Minibinder variants against L-threonylcarbamoyladenylate synthase

The target is L-threonylcarbamoyladenylate synthase, an enzyme that makes a precursor for tRNA modification. The site consists mainly of two loop segments, with a small contribution from a helix.

Target sequence, which may cover only one domain: MNEMIKEEIQKTVKVLKNGGVILYPTDTVWGLGCDALNARAVDKIYKIKKRQESKSLIILLNSFEALNEYVQKVPEIAEDLISSIEKPVTVIYDNARNLPRNVSAPDGTIAIRVVRDEFCKNLISALGHPLVSSSANISGEPTPLVFSQIAPDIINKVDYCVQLYHDQFNQAKASTIIRLFSNGDYKVIRD

Starting binder, 88 residues: SVTLEDIQESLRQNADWYFKKYAKTLSAREAAAETVKVLRRVIQELHDVAKKQGMEDPAELLQRYQSFSDDELIYEFFSSLGYLKLLQ

Here is the predicted structure of the unmutated complex.
């Protein structure tokens, strides 16, 4: 791994561990995020986005094995189902656990993406916790494709902007969304 | 990697948001003119990034949009939003 990227990850982890909110590149769009296990940091995300807490957030994990920590009963088909889909995949699971209440939905469901890009995988590994992800825009405003499109209001309110890939498109593919029930039934919400 | 559809959808989102924003205080024709200014800035930003990354198809699409007249941009991005009738 590039030494400059390692240093950037270490810097970002310090901010996250102190309850900071960050802007960071993801396997979809630029993300507004924080340590998913820090309820106060999650509250900052909702305030910055002007978003109702009743709308759950997505959390990012770096492995399928990590699902077992945060979902009480991961259906056996989960890994094969996700692996069969080429696009980034967000899965809504039943029975969230070990997460702050303001991260999951009121009905106990949780939206999770197991990331495939190296930057997010390494950031999550270094943090040791799931990462909150939300698009880097005030709710209802256009979603940025590139860093320069992120509104100054957002930039001024975060604790750190990751200093990588500012002059690039990210992998700006909309994720597939699947609802996966504890009994193993599933439906495609967005393909 | 970014697709041509991703770029087109981003431009449509900007057209929709800014036209609605400007139409709160301006006539429809004035709001469209201000929205075109935003579209030209966004097109330039995306074109610069596409060129730096060596992405030929995105750069070609964005360069083509740079050559559009104001009316062509309005037709391209307002037609799917249903705003063309407001400009008659």
């Amino acid at each position: 791994m590039n030494e400059m990227i390692k240093e950037e990850i270490q810097k970002t982890v310090k901010v996250l561990k102190n309850g900071g909110v960050i802007l960071y590149p993801t396997d979809t769009v630029w993300g507004l995020g924080c340590d998913a296990l820090n309820a106060r940091a999650v509250d900052k995300i909702y305030k910055i986005k002007k978003r109702q807490e009743s709308k759950s957030l997505i959390i990012l994990l770096n492995s399928f094995e990590a699902l077992n920590e945060y979902v009480q009963k991961v259906p056996e088909i989960a890994e094969d189902l996700i692996s069969s889909i080429e696009k980034p995949v967000t899965v809504i699971y039943d029975n969230a656990r070990n997460l702050p209440r303001n991260v999951s939905a009121p009905d106990g469901t949780i939206a999770i993406r197991v990331v495939r890009d190296e930057f997010c995988k390494n950031l999550i590994s270094a943090l040791g916790h799931p990462l909150v992800s939300s698009s880097a825009n005030i709710s209802g405003e256009p979603t940025p494709l590139v860093f320069s499109q992120i509104a100054p209001d957002i930039i001024n309110k975060v604790d750190y902007c990751v200093q990588l890939y500012h002059d690039q498109f990210n992998q700006a593919k909309a994720s597939t969304i699947i609802r996966l029930f504890s009994n193993g039934d599933y439906k495609v919400i967005r393909d | 990697s970014v697709t041509l559809e991703d770029i087109q959808e981003s431009l449509r989102q900007n057209a929709d948001w800014y036209f609605k924003k400007y139409a709160k205080t301006l006539s429809a024709r004035e709001a469209a003119a201000e929205t075109v200014k935003v579209l030209r800035r966004v097109i330039q930003e995306l074109h610069d990034v596409a060129k730096k990354q060596g992405m030929e198809d995105p750069a070609e699409l964005l360069q083509r949009y740079q050559s559009f007249s104001d009316d062509e941009l309005i037709y391209e991005f307002f037609s799917s939003l249903g705003y063309l009738k407001l400009l008659q």

All structures and outcomes here are computed predictions, and none is a laboratory measurement.

On the target, one loop runs from Gly140 to Val146, followed by Ser148 and Gln149 in a helix, and the other runs from Asp167 to Lys173. Helix 1 of the starting binder lies along the first loop, while helix 2 reaches both. Every substitution is in the binder, and each trial is built on and compared with the best design so far.

1. D6M + V49W changes binder Asp6 in helix 1, which grazes target Leu145, Ala172 and Lys173, and Val49 in helix 2, which rests against target Val146, Asp167, Gln168 and Phe169. When the pair is introduced, predicted binding is greatly weakened. The variant cannot be placed reliably on the target. Tryptophan may be too large here, though either substitution could be responsible.

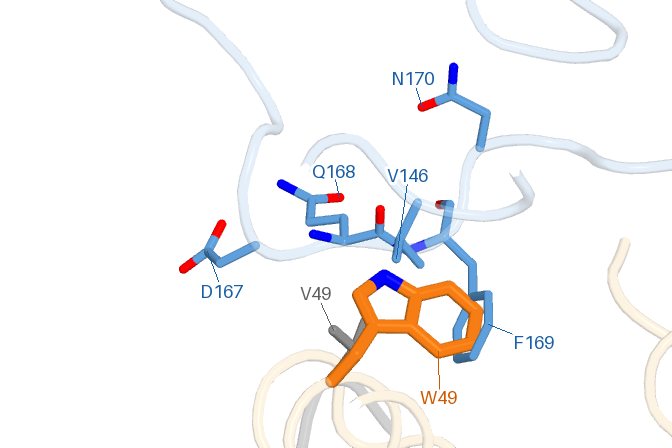
V49W, overlaid on the earlier design's pose near target Val146 and Phe169, with the old side chain gray, the new one orange and target residues blue. Each close-up shows one of several predicted models, with close polar atoms joined by dashes; the discussion ignores those that don't recur across predictions.

2. V49N alone puts a polar amide in place of the binder valine lying against target Val146 and Asp167 to Phe169. With it in place, the binder is predicted to bind less well. Asn49 still meets Val146 and Phe169 but loses Asp167 and Gln168. An amide probably gives up water here without finding a hydrogen-bond partner in return.

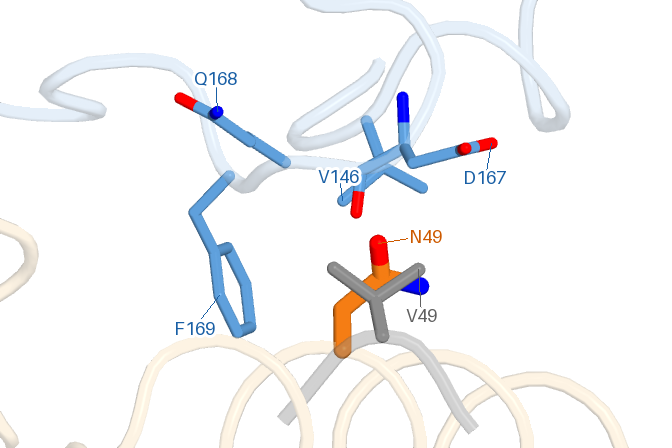
V49N beside target Val146, Asp167, Gln168 and Phe169.

3. N14V + V49M replaces binder Asn14, which meets target Pro142 from helix 1, and Val49, which spans the two target loops. Predicted affinity goes down sharply. No dependable bound arrangement emerges. The long methionine may fit less well than compact valine, but its effect cannot be separated from that of N14V.

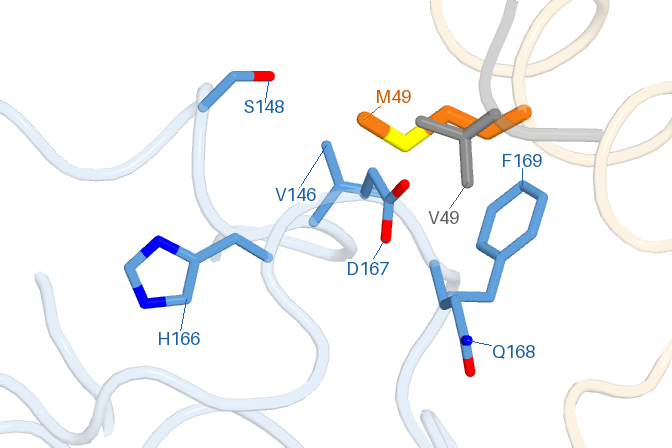
V49M near target Val146, Asp167 and Phe169.

4. V49K puts a long, positive side chain where the binder's valine touches target Val146, Asp167, Gln168 and Phe169. The variant's computed affinity comes out far behind. Lys49 keeps Val146 and Phe169 and forms a salt bridge with Asp167, whose backbone also gains a hydrogen bond from binder Gln53. These polar gains apparently do not repay the cost of placing a charge beside hydrophobic residues.

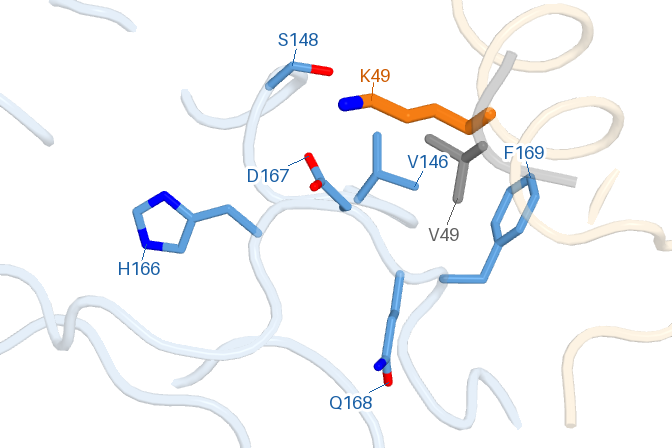
V49K with target Val146, Asp167 and Phe169.

5. D6F + S10L enlarges two helix 1 residues: Asp6, at the fringe of target Leu145, Ala172 and Lys173, and Ser10, which sits against Leu145. With both introduced, modelled binding is weakened. Phe6 contacts target Val29, Leu145 and Ala172 to Ala174, while Leu10 meets Thr143 and Leu145. The wider contact does not explain the decline.

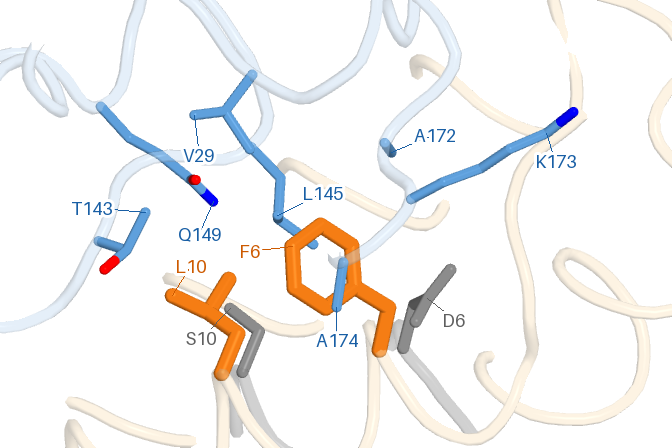
D6F + S10L among target Thr143, Leu145, Ala172 and Lys173.

6. S10T + Q53L alters binder Ser10, next to target Leu145, and Gln53 in helix 2, which leans on target Gln168 and hydrogen-bonds to the Phe169 backbone. This binder is expected to bind worse. Thr10 keeps Leu145, and Leu53 touches Gln168 and Phe169, but its side chain cannot hydrogen-bond. That loss is a plausible cause, although S10T may contribute.

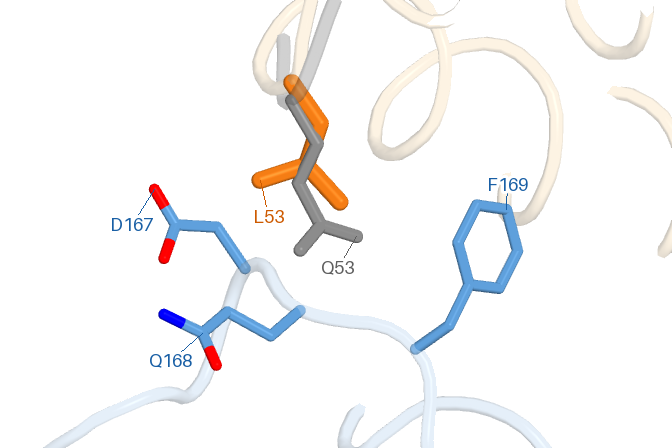
Q53L beside target Asp167, Gln168 and Phe169.

7. L46Y + V49W changes two helix 2 residues that share target Val146 and Phe169, with Leu46 also touching Leu145. Predicted affinity falls steeply. The bound position is too uncertain for contacts to be read. Trp49 is the likelier culprit, given the other substitutions at that position, so this says little about tyrosine at 46.

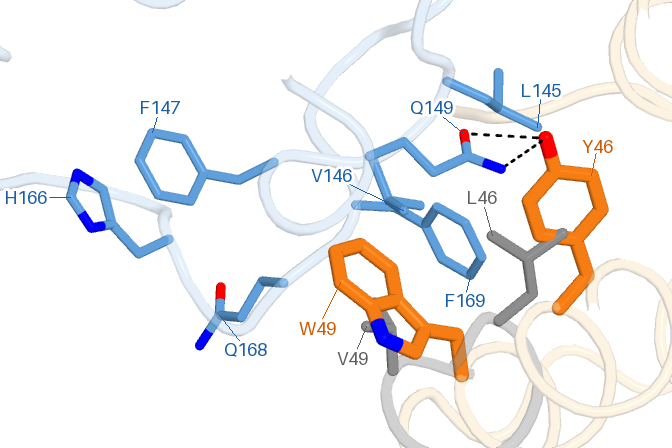
L46Y + V49W near target Leu145, Val146, Gln149 and Phe169.

8. L46A + A50M shrinks binder Leu46, which covers target Leu145, Val146 and Phe169, and lengthens Ala50, which only brushes Phe169 one helical turn along. Computed affinity comes out well behind the best design so far, and no reliable complex is obtained. Alanine probably leaves a hydrophobic gap, and methionine may crowd Phe169.

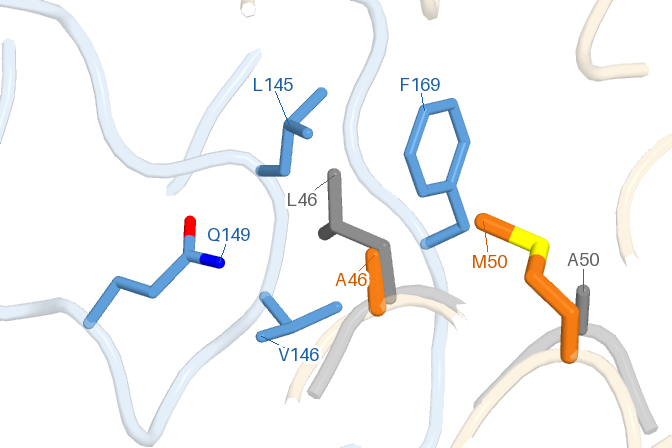
L46A + A50M facing target Leu145, Val146 and Phe169.

9. W17N replaces the helix 1 tryptophan that lies over target Glu141 and Pro142. When it is introduced, predicted binding is much weaker, and the binder's placement becomes uncertain. Aromatic rings stack well against proline, and a small amide probably cannot supply the same surface.

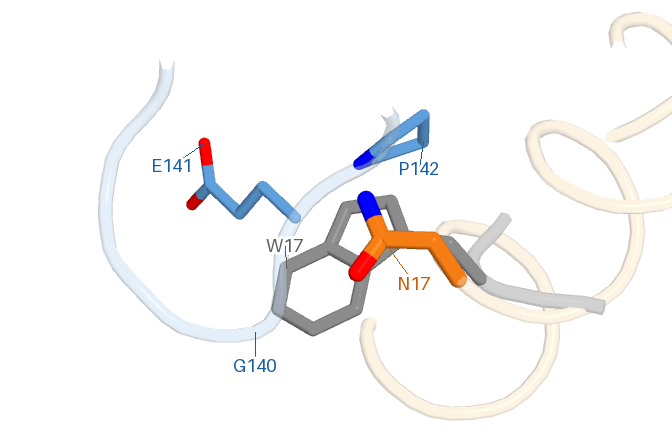
W17N beside target Gly140, Glu141 and Pro142.

10. S1T + L46R changes the binder's first residue, in slight contact with target Gln171 and Lys173, and the leucine against target Leu145, Val146 and Phe169. With these in place, the binder is predicted to bind far worse. There is no trustworthy bound structure. Arginine's charge on a hydrophobic patch seems a likelier cause than the mild terminal substitution.

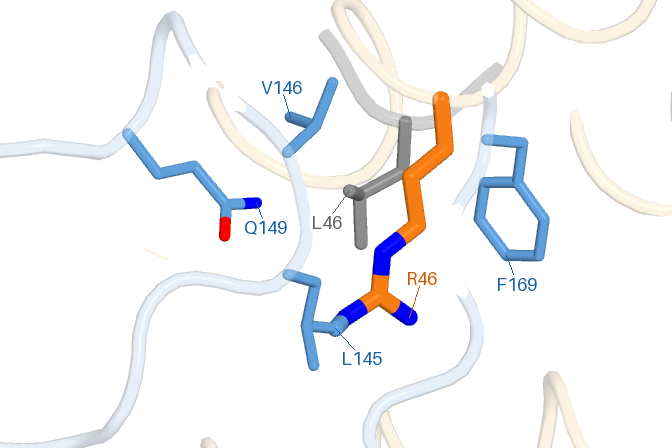
L46R with target Leu145, Val146, Gln149 and Phe169.

11. D6N + Q53I neutralizes binder Asp6, which skims target Leu145, Ala172 and Lys173, and replaces Gln53, which meets Gln168 and bonds to the Phe169 backbone. Expected affinity drops sharply, and the variant has no well-defined position on the target. Isoleucine cannot make glutamine's hydrogen bond and its branching may fit poorly, but D6N could also matter.

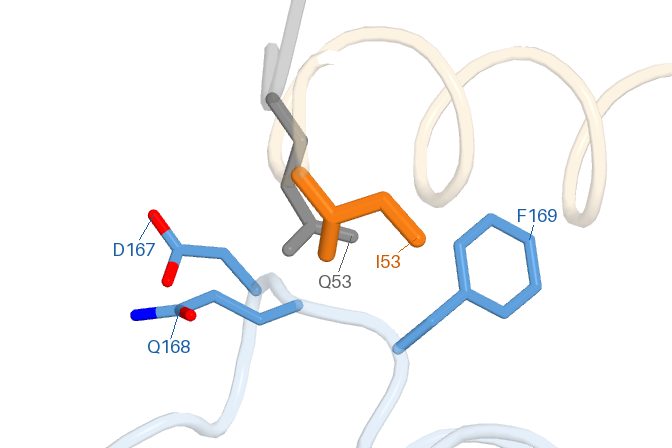
Q53I, overlaid on the earlier design's pose, beside target Asp167, Gln168 and Phe169.

12. V42Y + Q53L changes Val42 in helix 2, which scarcely reaches target Gln149, and again Gln53, the partner of target Gln168 and Phe169. Modelled affinity comes out behind, so the starting sequence remains the best design so far. Tyr42 settles against Gln149, and Leu53 against Gln168 and Phe169. As in trial 6, the missing hydrogen bond may outweigh the added packing.

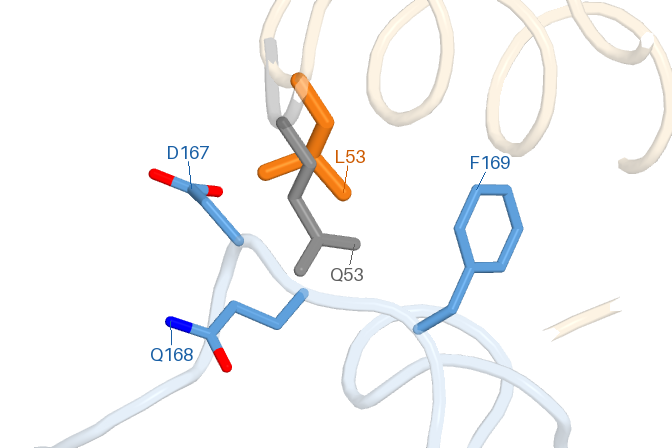
Q53L near target Asp167, Gln168 and Phe169.

13. W17Y + L46Y places tyrosines at binder Trp17, over target Glu141 and Pro142, and Leu46, against target Leu145, Val146 and Phe169. When they are introduced, predicted binding improves, and both are carried forward. Each tyrosine keeps its predecessor's partners, and Tyr46 also contacts and hydrogen-bonds to target Gln149. Elsewhere, binder Val2 gains target Asn170 and binder Ile7 gains Phe169. Tyr46 plausibly suits a hydrophobic patch with a polar rim, though neither substitution is tested alone.

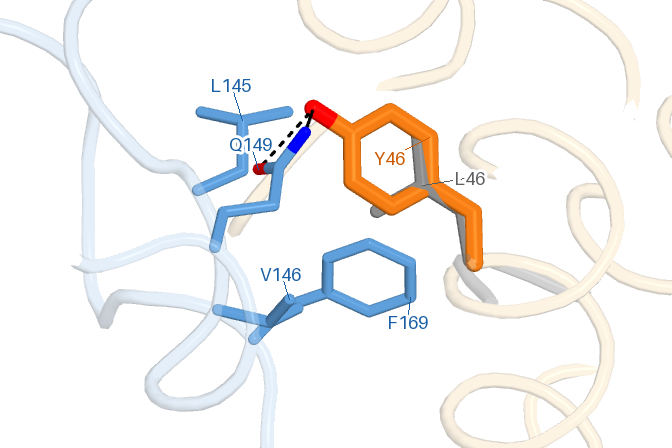
L46Y with target Leu145, Val146, Gln149 and Phe169.

14. V49F + M55F replaces binder Val49, now touching target Val146, Gln168 and Phe169, and Met55, a loop residue against Phe169. This binder is expected to bind less well, and the pair is dropped. Both rings retain those contacts, and Phe49 adds target Asp167. Binder Gln13, Glu45 and Lys52 gain polar interactions, but Ser1 loses its backbone hydrogen bond with target Gln171, and Val2 leaves Asn170. The extra bulk may shift the binder and loosen its N-terminus.

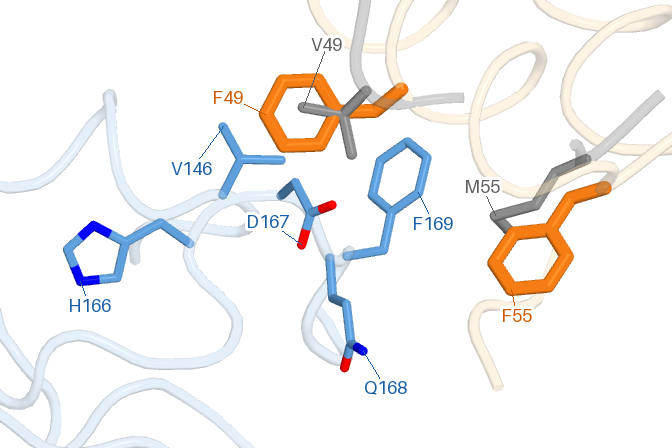
V49F + M55F around target Val146, Asp167 and Phe169.

15. Y17N + K52N changes binder Tyr17, on target Glu141 and Pro142, and Lys52 in helix 2, now only marginally touching target Asp167. Predicted affinity goes down, and neither is kept. Asn17 holds Pro142 but not Glu141, Asn52 stays marginal, and binder Val2 loses target Asn170. Together with trial 9, this suggests that position 17 needs a ring.

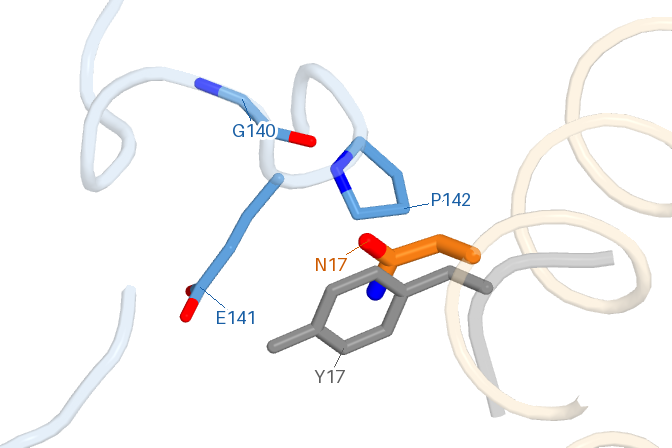
Y17N beside target Gly140, Glu141 and Pro142.

16. N14R + E45A replaces binder Asn14, against target Pro142, and Glu45 in helix 2, which grazes target Ser148 and Gln149. Computed affinity comes out about even, so the best design so far stands. Arg14 keeps Pro142, Ala45 remains peripheral, and binder Asp6 gains a salt bridge with target Lys173. The substitutions may each do little here, or they may offset one another.

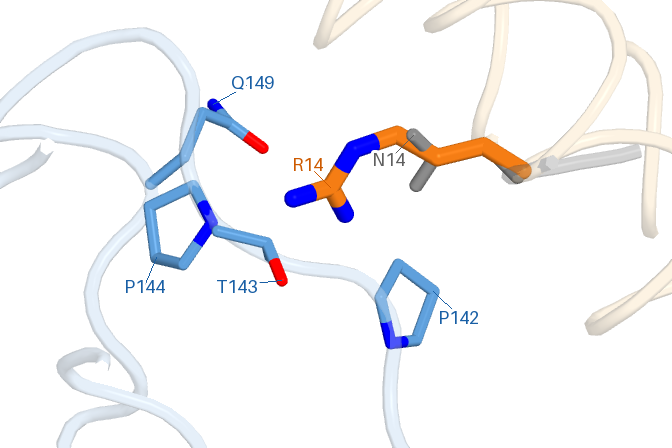
N14R near target Pro142, Thr143 and Gln149.

17. Q13E + N14Y alters neighbors in helix 1: Gln13, which now just brushes target Pro142, and Asn14, which rests on it. With the pair introduced, modelled binding improves, and both are kept. Glu13 forms a salt bridge with target Lys173, Tyr14 lies on Pro142 and hydrogen-bonds to target Gln149, and binder Val2 gains target Ala172. Charge pairing and a second ring on the proline could both help.

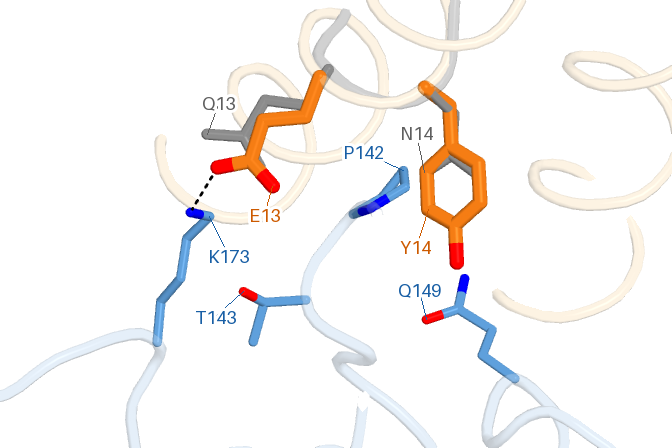
Q13E + N14Y with target Pro142, Gln149 and Lys173.

18. E45A, now alone, shortens the binder glutamate at the edge of target Ser148 and Gln149. With it in place, the binder is predicted to bind better, and it is kept. Ala45 sits against Gln149, which now hydrogen-bonds to binder Arg41 instead of Tyr14. Binder Tyr46 bonds to the backbone of target Leu145, and Val49 regains target Asp167. The smaller, uncharged side chain probably lets helix 2 settle closer. The even result in trial 16 may reflect the different residues at binder positions 13 and 14.

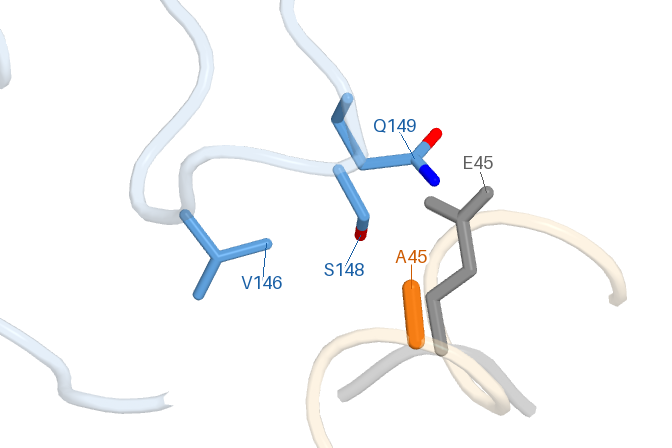
E45A beside target Val146, Ser148 and Gln149.

The best design overall carries Q13E + N14Y + W17Y + E45A + L46Y. Its predicted binding is far better than that of the starting binder, and its interface is modelled with confidence.

Final sequence: SVTLEDIQESLREYADYYFKKYAKTLSAREAAAETVKVLRRVIQAYHDVAKKQGMEDPAELLQRYQSFSDDELIYEFFSSLGYLKLLQ

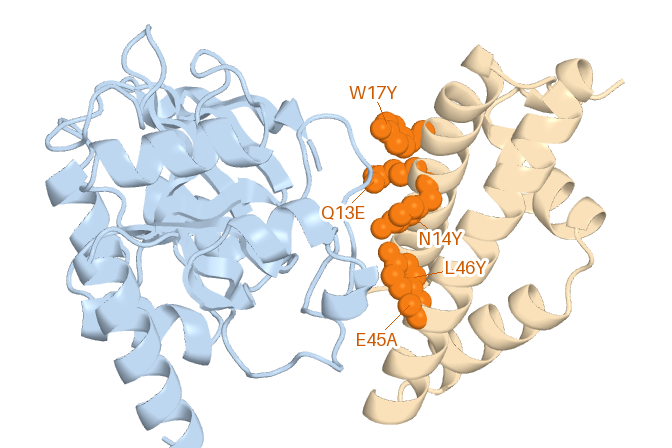
The whole final complex, with the target pale blue, the binder pale orange and side chains that differ from the start as orange spheres.

The predictions favor a binder that covers target Leu145, Val146 and Phe169 with tyrosine at position 46 and compact valine at 49, while binder Val2, Ile7, Ala50 and Met55 surround Phe169. At target Pro142 they favor an aromatic residue at 17, joined in the best design by tyrosine at 14. Around these hydrophobic contacts, the preferred design has glutamine at 53 to bond to the Phe169 backbone, glutamate at 13 opposite target Lys173, and a small residue at 45 beside target Gln149. The gains at positions 13, 14, 17 and 46 come from pairs, so their individual shares are unknown.

The predictions argue most directly against polar or charged residues at 49 and against losing the ring at 17. Paired substitutions also caution against bulk at 49, alanine or arginine at 46, hydrophobic replacements at 53, and large hydrophobic residues at 6 and 10 together. Extra contacts alone are a poor guide, since several variants gain packing or a salt bridge and are still predicted to bind worse.